Engineer: I have two sequences here. The target is the metallothiol transferase FosB from Nocardia, possibly just one domain of it, and the binder is a nanobody.

Target, FosB: MYIRMRIAYFSEVAVTIVLNHTIVPAADRHAAATFFADLLGLAVGGQIGPFAPVRVNDDLTLDFDDRVTVVPGHYGFLVDADTFDALLRRLARQPEVDFGSGVEHGWDRAINQLAGGRGVYVRAPDGHSYEFFTAAP

Starting nanobody: QVQLQESGGGLVQPGGSLRLSCAASGSLFGDYIMGWYRQVPGKERELVATIESDGSTDFADSARGRFTISRGNAKNTVYLQMNNLKPEDTAVYYCWSVYLGSTFKFTWGQGTQVTVSS

The two are predicted to dock like this:
Amino acid sequence: MYIRMRIAYFSEVAVTIVLNHTIVPAADRHAAATFFADLLGLAVGGQIGPFAPVRVNDDLTLDFDDRVTVVPGHYGFLVDADTFDALLRRLARQPEVDFGSGVEHGWDRAINQLAGGRGVYVRAPDGHSYEFFTAAP
Amino acid sequence: QVQLQESGGGLVQPGGSLRLSCAASGSLFGDYIMGWYRQVPGKERELVATIESDGSTDFADSARGRFTISRGNAKNTVYLQMNNLKPEDTAVYYCWSVYLGSTFKFTWGQGTQVTVSS
Repeated sequence: MYIRMRIAYFSEVAVTIVLNHTIVPAADRHAAATFFADLLGLAVGGQIGPFAPVRVNDDLTLDFDDRVTVVPGHYGFLVDADTFDALLRRLARQPEVDFGSGVEHGWDRAINQLAGGRGVYVRAPDGHSYEFFTAAP
Repeated sequence: QVQLQESGGGLVQPGGSLRLSCAASGSLFGDYIMGWYRQVPGKERELVATIESDGSTDFADSARGRFTISRGNAKNTVYLQMNNLKPEDTAVYYCWSVYLGSTFKFTWGQGTQVTVSS
């Protein structure tokens, strides 16, 4: 059953704002999508128009697009502990991938404990910073 | 604070064998991963092998079938047995470890040179 059936159960209509999709600039959309998906054990979806999509969860899709100039961006994701542990195991197996405790710490292959959780910054080949944390800053 | 020290590198002829050792100076408890990277100058580092605290192992395709990874009885030493060595195995080999916990830290050693030359 879809979102519309869920809404039909409300006694009051709640206004909900959810980021449904966003474009991630890439030099090569398939390579960039694969890099991101592999970090989290996700799959690259079939190409939709000019995009290589990665469905992050039921609500969010990242659309990797290689027709635009890449300017490094920052993307932060709240993840559960099991997802974070799996991410660290994957990063340990990828010596070519830079990650660290904070962008200002020079990709030190460590994590932080901000906000009482765990966090890590991963540098994409295109220069984007992907941040993952178990407690929101 | 854990420190890692590699040993066992050297010069060997093609088809030969070497055993690399990685000793951890400190205690590794709980959930951790240890393993080996290698790097040829001017190229990216390459994963070689991993061993987890539960004994599970994994290998890069280039190493599978020729290399094995194991732990010593005290679990503070990791060994990489490299058999049927080829010139393309020439690299600096780095031991690394990651302790999976709230005080997480990824650590690696200084490296040991392996040279396979006819």

Where does the nanobody sit?

Analyst: On an arginine-rich patch. The structures and the binding outcomes we discuss are all computed, not measured: each verdict comes from a predicted complex and how well its interface scores. Residues are numbered sequentially along each chain. In the starting model, the binder's Asp31 (CDR1) forms a salt bridge with the target's Arg89, and its Glu52 (CDR2) with Arg89 and Arg93. Ile33 (CDR1) packs against Arg89. From CDR3, Trp96, Leu100, Phe104 and Phe106 cover the target's Leu88, Ala92, Arg109 and their neighbors, while the backbone of Ser102 hydrogen-bonds to Gln113.

Engineer: Round 1 pairs Ile33 to Glu in CDR1 with Phe106 to Gln in CDR3. What does the calculation say?

Analyst: The pair is disfavored by the calculation, so the working design stays as it is. Ile33 packs on the target's Arg89, and Phe106 on Ala92 and Arg109. With both replaced, the model gives no trustworthy placement, so the new contacts can't be read. An acid among arginines sounds reasonable on charge, so the contacts leave this result unexplained.

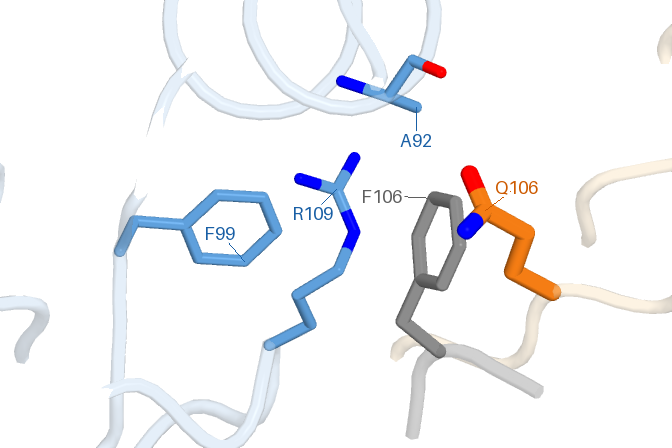
Phe106 to Gln, old side chain in gray and new one in orange, with the target's Ala92, Phe99 and Arg109 in blue. The close-ups each come from a single predicted structure, whose polar contacts are dashed; only those that persist from model to model count as bonds in the text.

Engineer: Round 2 has three changes: Ile33 to Glu again, Asp58 to Arg in CDR2, and Leu100 to Tyr in CDR3.

Analyst: This trio is a better predicted binder, and all three changes carry forward. Glu33 now forms a salt bridge with the target's Arg93, an acid meeting a base. Tyr100 keeps Leu88 and Arg89 and adds Ala92. Arg58 packs on Arg93, which Asp58 hardly reached, though the two positive charges sit close together. Credit belongs to the set, not to any one change.

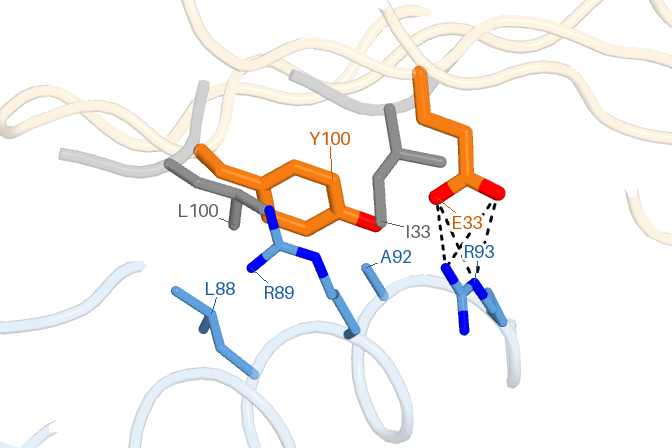
Leu100 to Tyr and Ile33 to Glu, with the target's Leu88, Arg89, Ala92 and Arg93.

Engineer: Round 3 takes Arg58 to Asn and Phe106 to Gln.

Analyst: The predicted effect is positive, and both changes are kept. Yet contacts shrink: Asn58 has little to do with the target's Arg93, and Gln106 holds Ala92 but gives up Phe99 and Arg109. The contacts don't explain the gain. Phe106 to Gln was also in round 1's disfavored pair, so its value seems to depend on the residues around it.

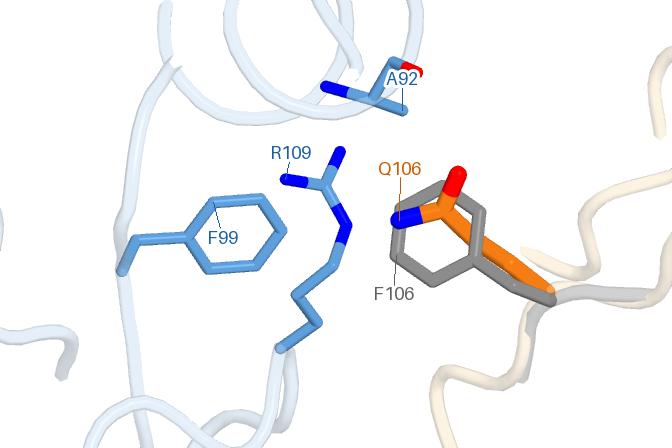
Phe106 to Gln, with the target's Ala92, Phe99 and Arg109.

Engineer: Round 4 is Glu33 to Phe, with Thr103 to Gln in CDR3.

Analyst: It is expected to be a much weaker binder, and the working design stands. Thr103 has no steady contact with the target, whereas Glu33 holds the salt bridge to Arg93. Phe has no charge to replace it, which probably matters, although the variant's own pose is too uncertain to read.

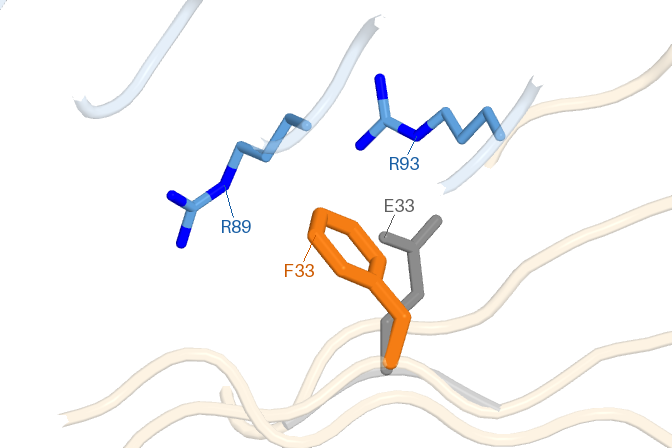
Glu33 to Phe, laid onto the earlier design's pose, with the target's Arg89 and Arg93.

Engineer: Round 5 combines Asn58 to Gly, Tyr100 to Phe and Lys105 to Arg, the last two in CDR3.

Analyst: Strongly disfavored by the calculation; nothing is carried over. Asn58 and Lys105 contribute little or no contact, while Tyr100 packs on the target's Leu88, Arg89 and Ala92. Phe keeps the ring but drops the polar hydroxyl, which may count against it. With no reliable pose for the triple change, that stays a guess.

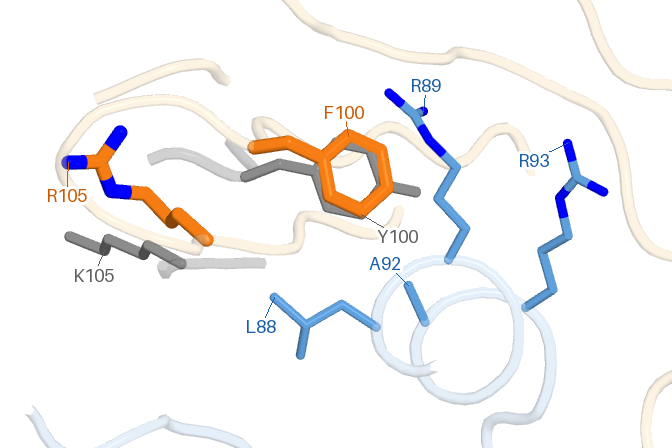
Tyr100 to Phe and Lys105 to Arg, with the target's Leu88, Arg89, Ala92 and Arg93.

Engineer: Round 6 makes four changes: Glu33 to Pro, Tyr100 to Lys, Ser102 to Gly and Thr103 to Ala.

Analyst: A far poorer predicted binder, so the working design is unchanged. At stake are Glu33's salt bridge to Arg93, Tyr100's packing, and the hydrogen bond from Ser102's backbone to Gln113. Removing an acid and adding a lysine near target arginines is plausibly unfavorable on charge alone. The model doesn't settle on a pose that would show more.

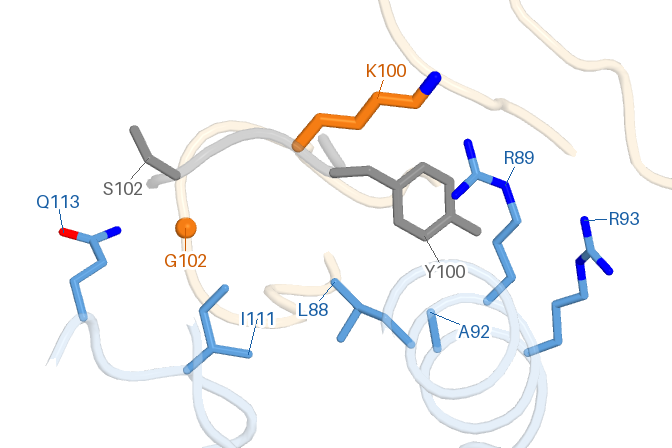
Tyr100 to Lys and Ser102 to Gly, laid onto the earlier design's pose, with the target's Leu88, Arg89, Ala92, Arg93, Ile111 and Gln113.

Engineer: Round 7 puts Ile back at position 33 and changes Asn58 to Tyr.

Analyst: The predicted effect is negative, and large; neither change is adopted. Ile33 can't form the salt bridge that Glu33 makes with the target's Arg93, a likely part of the loss. Asn58 had little contact to lose, but Tyr58 can't be cleared of blame, since the pose is unreliable.

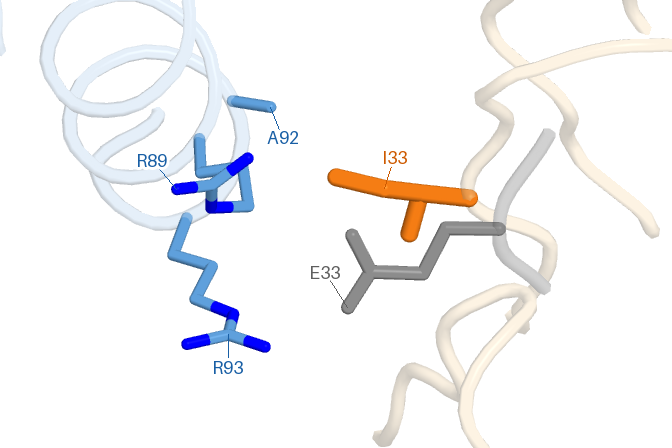
Glu33 to Ile, with the target's Arg89, Ala92 and Arg93.

Engineer: Round 8 is all CDR3: Trp96 to Thr and Gly101 to Arg.

Analyst: This pair is predicted to bind far less well, and the working design holds. Trp96 packs on the target's Ala92 and Arg93; Thr is much smaller and probably can't cover them both. Gly101 touches nothing steadily, but Arg101 adds positive charge, so it may share the blame. No dependable pose separates them.

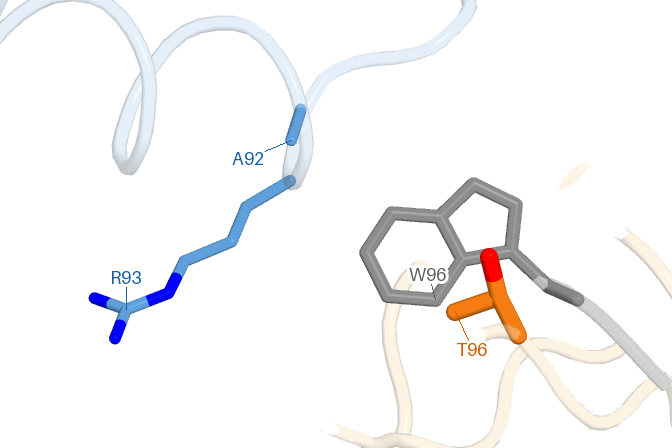
Trp96 to Thr, with the target's Ala92 and Arg93.

Engineer: Round 9 takes Met34 to Ser in CDR1 and Asn58 back to Arg.

Analyst: The calculation favors it, and both changes join the working design. Position 34 has no steady target contact before or after. Arg58 again packs on the target's Arg93, despite the like charges. Its long side chain may help by adding contact, but Asn58 arrived in a favored round too, so the preference here isn't settled.

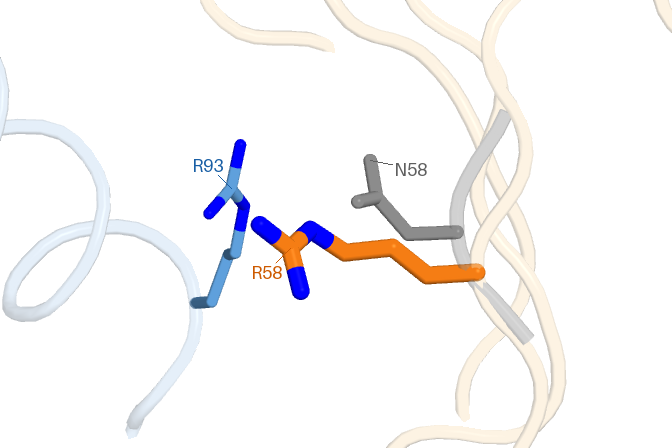
Asn58 to Arg, with the target's Arg93.

Engineer: Round 10 has Asp31 to Trp in CDR1 and Gln106 to Tyr in CDR3.

Analyst: Much weaker binding is expected, so both are dropped. Asp31 holds a salt bridge to the target's Arg89 that an uncharged Trp can't make, a plausible cause. Gln106 packs on Ala92; what Tyr does there is unclear, because the variant has no well-defined pose.

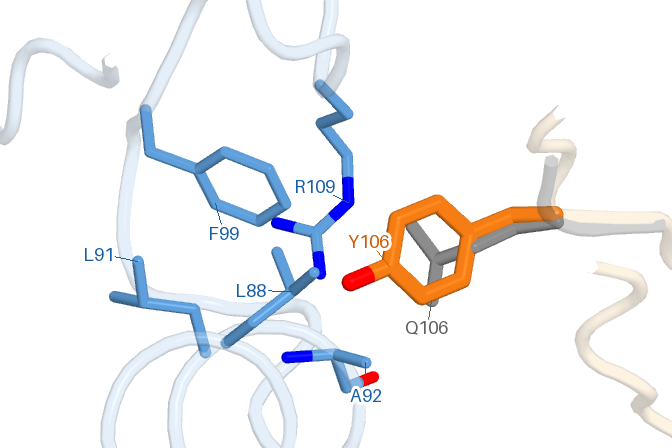
Gln106 to Tyr, laid onto the earlier design's pose, with the target's Leu88, Leu91, Ala92, Phe99 and Arg109.

Engineer: Round 11 stays in CDR3: Tyr100 to His, Ser102 to Ala and Phe104 to Ile.

Analyst: Heavily disfavored by the calculation, and the working design remains. Phe104 packs on the target's Leu88, Ala92, Phe99 and Ile111, and Tyr100 on Leu88, Arg89 and Ala92. Ile and His are smaller than the residues they replace, so lost packing is a reasonable suspicion. Ser102's hydrogen bond comes from its backbone, which Ala also has.

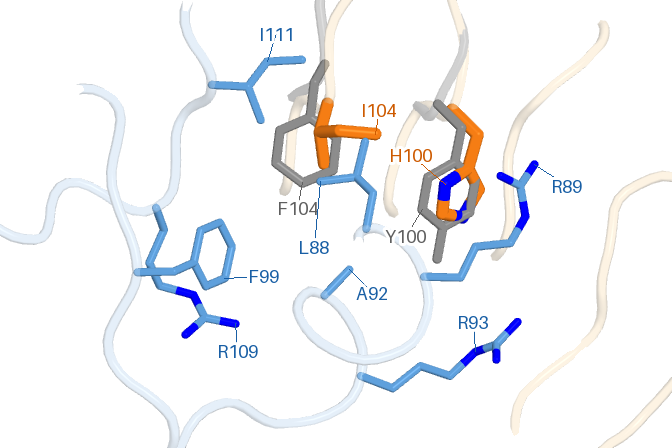
Phe104 to Ile and Tyr100 to His, laid onto the earlier design's pose, with the target's Leu88, Arg89, Ala92, Arg93, Phe99, Arg109 and Ile111.

Engineer: Round 12 changes four positions: Glu52 to Leu and Arg58 to Tyr in CDR2, Tyr100 to Val and Gln106 to Leu in CDR3.

Analyst: It is a poorer predicted binder, and none of the four is kept. Leu52 loses the salt bridges to the target's Arg89 and Arg93, and Asp31's bridge to Arg89 goes as well. Tyr58 has no steady contact. Val100 still packs on Leu88 and Arg89 and gains Asp85, while Leu106 keeps Ala92. The lost charge pairing is the likeliest cost.

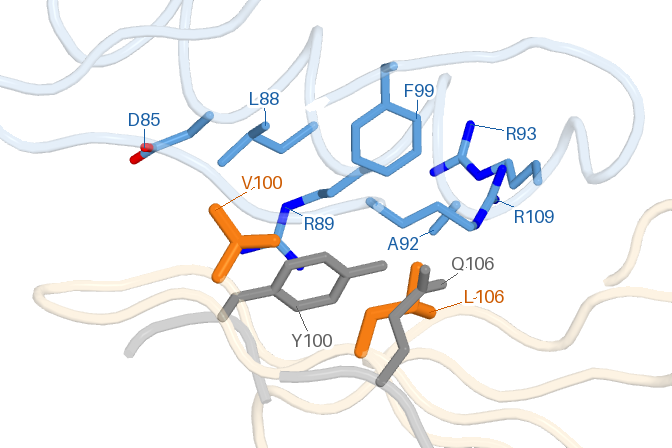
Tyr100 to Val and Gln106 to Leu, with the target's Asp85, Leu88, Arg89, Ala92, Arg93, Phe99 and Arg109.

Engineer: Round 13 is Trp96 to Met with Tyr100 to Asp.

Analyst: The predicted effect is sharply negative, and the working design stays put. Both positions pack on the target's Ala92, Trp96 also on Arg93 and Tyr100 also on Leu88 and Arg89. Neither replacement is aromatic, so lost packing is the probable reason. An acid near Arg89 evidently doesn't rescue the pair, though its pose is unresolved.

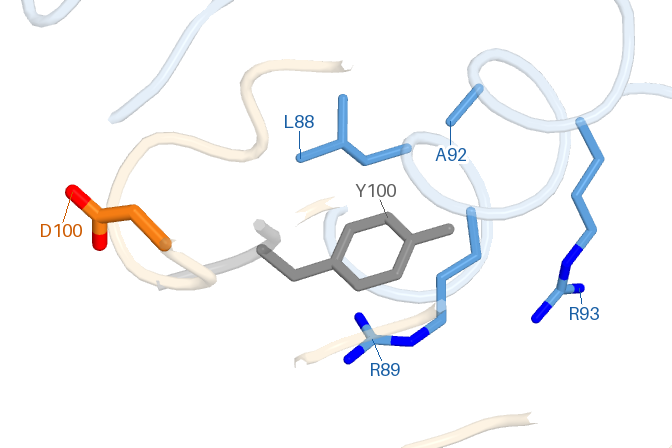
Tyr100 to Asp, laid onto the earlier design's pose, with the target's Leu88, Arg89, Ala92 and Arg93.

Engineer: Round 14 takes Phe29 to Ser in CDR1, and Tyr99 to Leu, Thr103 to Asn and Gln106 to Glu in CDR3.

Analyst: Stronger binding is predicted, and all four changes are carried forward. Positions 29, 99 and 103 have no steady target contact before or after. Gln106 packed on the target's Ala92; Glu106 instead forms a salt bridge with Arg109. That opposite-charge pairing is the visible candidate for the gain, but the other three changes aren't ruled out.

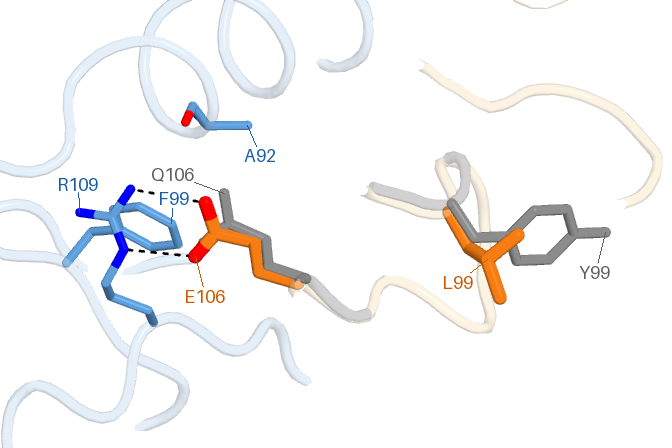
Gln106 to Glu and Tyr99 to Leu, with the target's Ala92, Phe99 and Arg109.

Engineer: Round 15 has Glu52 to Lys, Tyr100 to Arg and Glu106 to Tyr.

Analyst: A far weaker binder by prediction, so the working design is untouched. Glu52 bridges the target's Arg89 and Arg93, and Glu106 bridges Arg109. This round removes both acids and adds two bases facing a basic patch, so charge repulsion is a likely cause. The pose is too uncertain to confirm it.

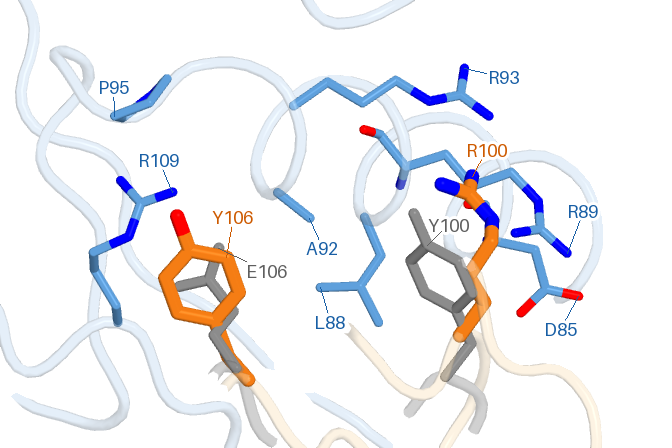
Tyr100 to Arg and Glu106 to Tyr, laid onto the earlier design's pose, with the target's Asp85, Leu88, Arg89, Ala92, Arg93, Pro95 and Arg109.

Engineer: Round 16 pairs Arg58 to Gly with Tyr100 to Phe.

Analyst: The calculation disfavors it by a wide margin, and neither change is kept. Phe100 still packs on the target's Leu88, Arg89 and Ala92. Gly58, with no side chain to reach out, loses Arg93. Nearby, Tyr37 and Trp96 stop packing on Arg93, and Glu52 loses its bridge to Arg89. The loss of Arg58 may be involved, but Phe100 isn't exonerated.

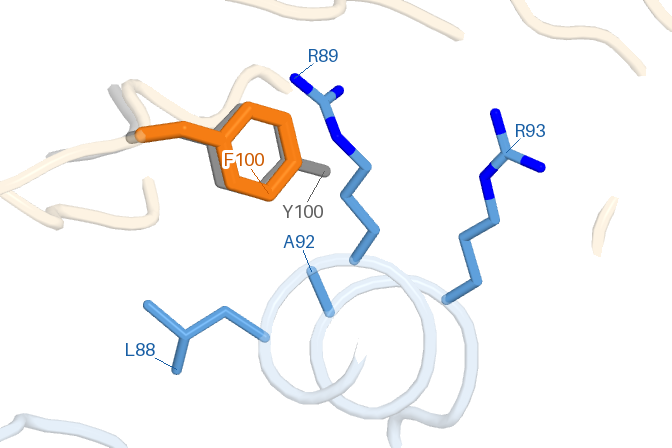
Tyr100 to Phe, with the target's Leu88, Arg89, Ala92 and Arg93.

Engineer: Round 17 is Glu33 to Asp with Trp96 to Leu.

Analyst: Also a much poorer predicted binder, and the working design stands. Asp33 is still acidic but pairs with the target's Arg89 instead of Arg93, and Glu52 loses its own bridge to Arg89. Leu96 scarcely meets Ala92, where Trp96 covered both Ala92 and Arg93. The smaller side chains probably reach less well.

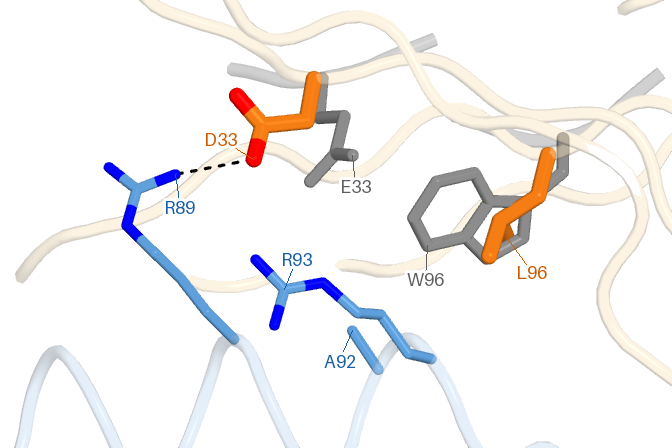
Trp96 to Leu and Glu33 to Asp, with the target's Arg89, Ala92 and Arg93.

Engineer: So which design comes out on top?

Analyst: The one from round 14, which is predicted to bind far better than the start.

Final nanobody: QVQLQESGGGLVQPGGSLRLSCAASGSLSGDYESGWYRQVPGKERELVATIESDGSTRFADSARGRFTISRGNAKNTVYLQMNNLKPEDTAVYYCWSVLYGSNFKETWGQGTQVTVSS

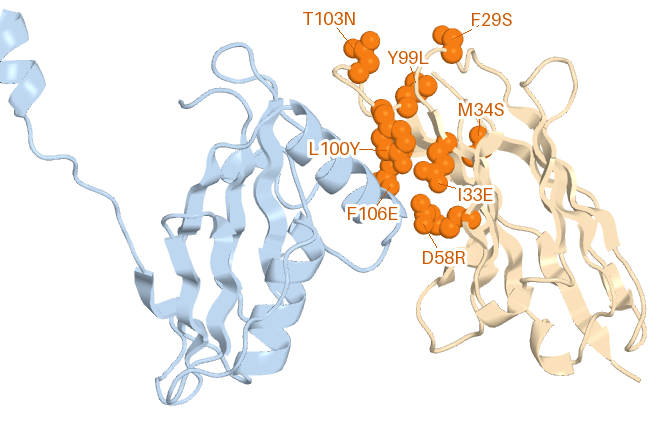
The whole final complex, target in pale blue and binder in pale orange, with side chains that differ from the start as orange spheres.

Engineer: What does this target want from a binder?

Analyst: The predictions favor acids facing its arginines: Asp31 toward Arg89, Glu33 toward Arg93, Glu52 toward both, and Glu106 toward Arg109. At position 33, Ile, Phe, Pro and the shorter Asp all appear in disfavored combinations once Glu is in place. At 52, so do Leu and Lys.

Between those charges, the predictions favor large aromatic side chains: Trp96 on Ala92 and Arg93, Tyr100 on Leu88, Arg89 and Ala92, and Phe104 on Leu88, Ala92, Phe99 and Ile111. Thr, Met and Leu fare badly at 96, as do Phe, Lys, His, Val, Asp and Arg at 100, and Ile at 104. Each was tested alongside other changes, so these are patterns rather than isolated effects. Phe at 100 can even keep Tyr's contacts in a round that is strongly disfavored.

Position 58 is less clear. Arg packs on Arg93 in the best design despite the like charge, but Asn also appeared in a favored round. At 102, the contact to preserve is the backbone hydrogen bond to Gln113; the side chain's role is unresolved.

What to avoid, on these predictions, is trading the acids at 31, 33 and 52 for neutral or basic residues, or shrinking the aromatic residues that pack between them.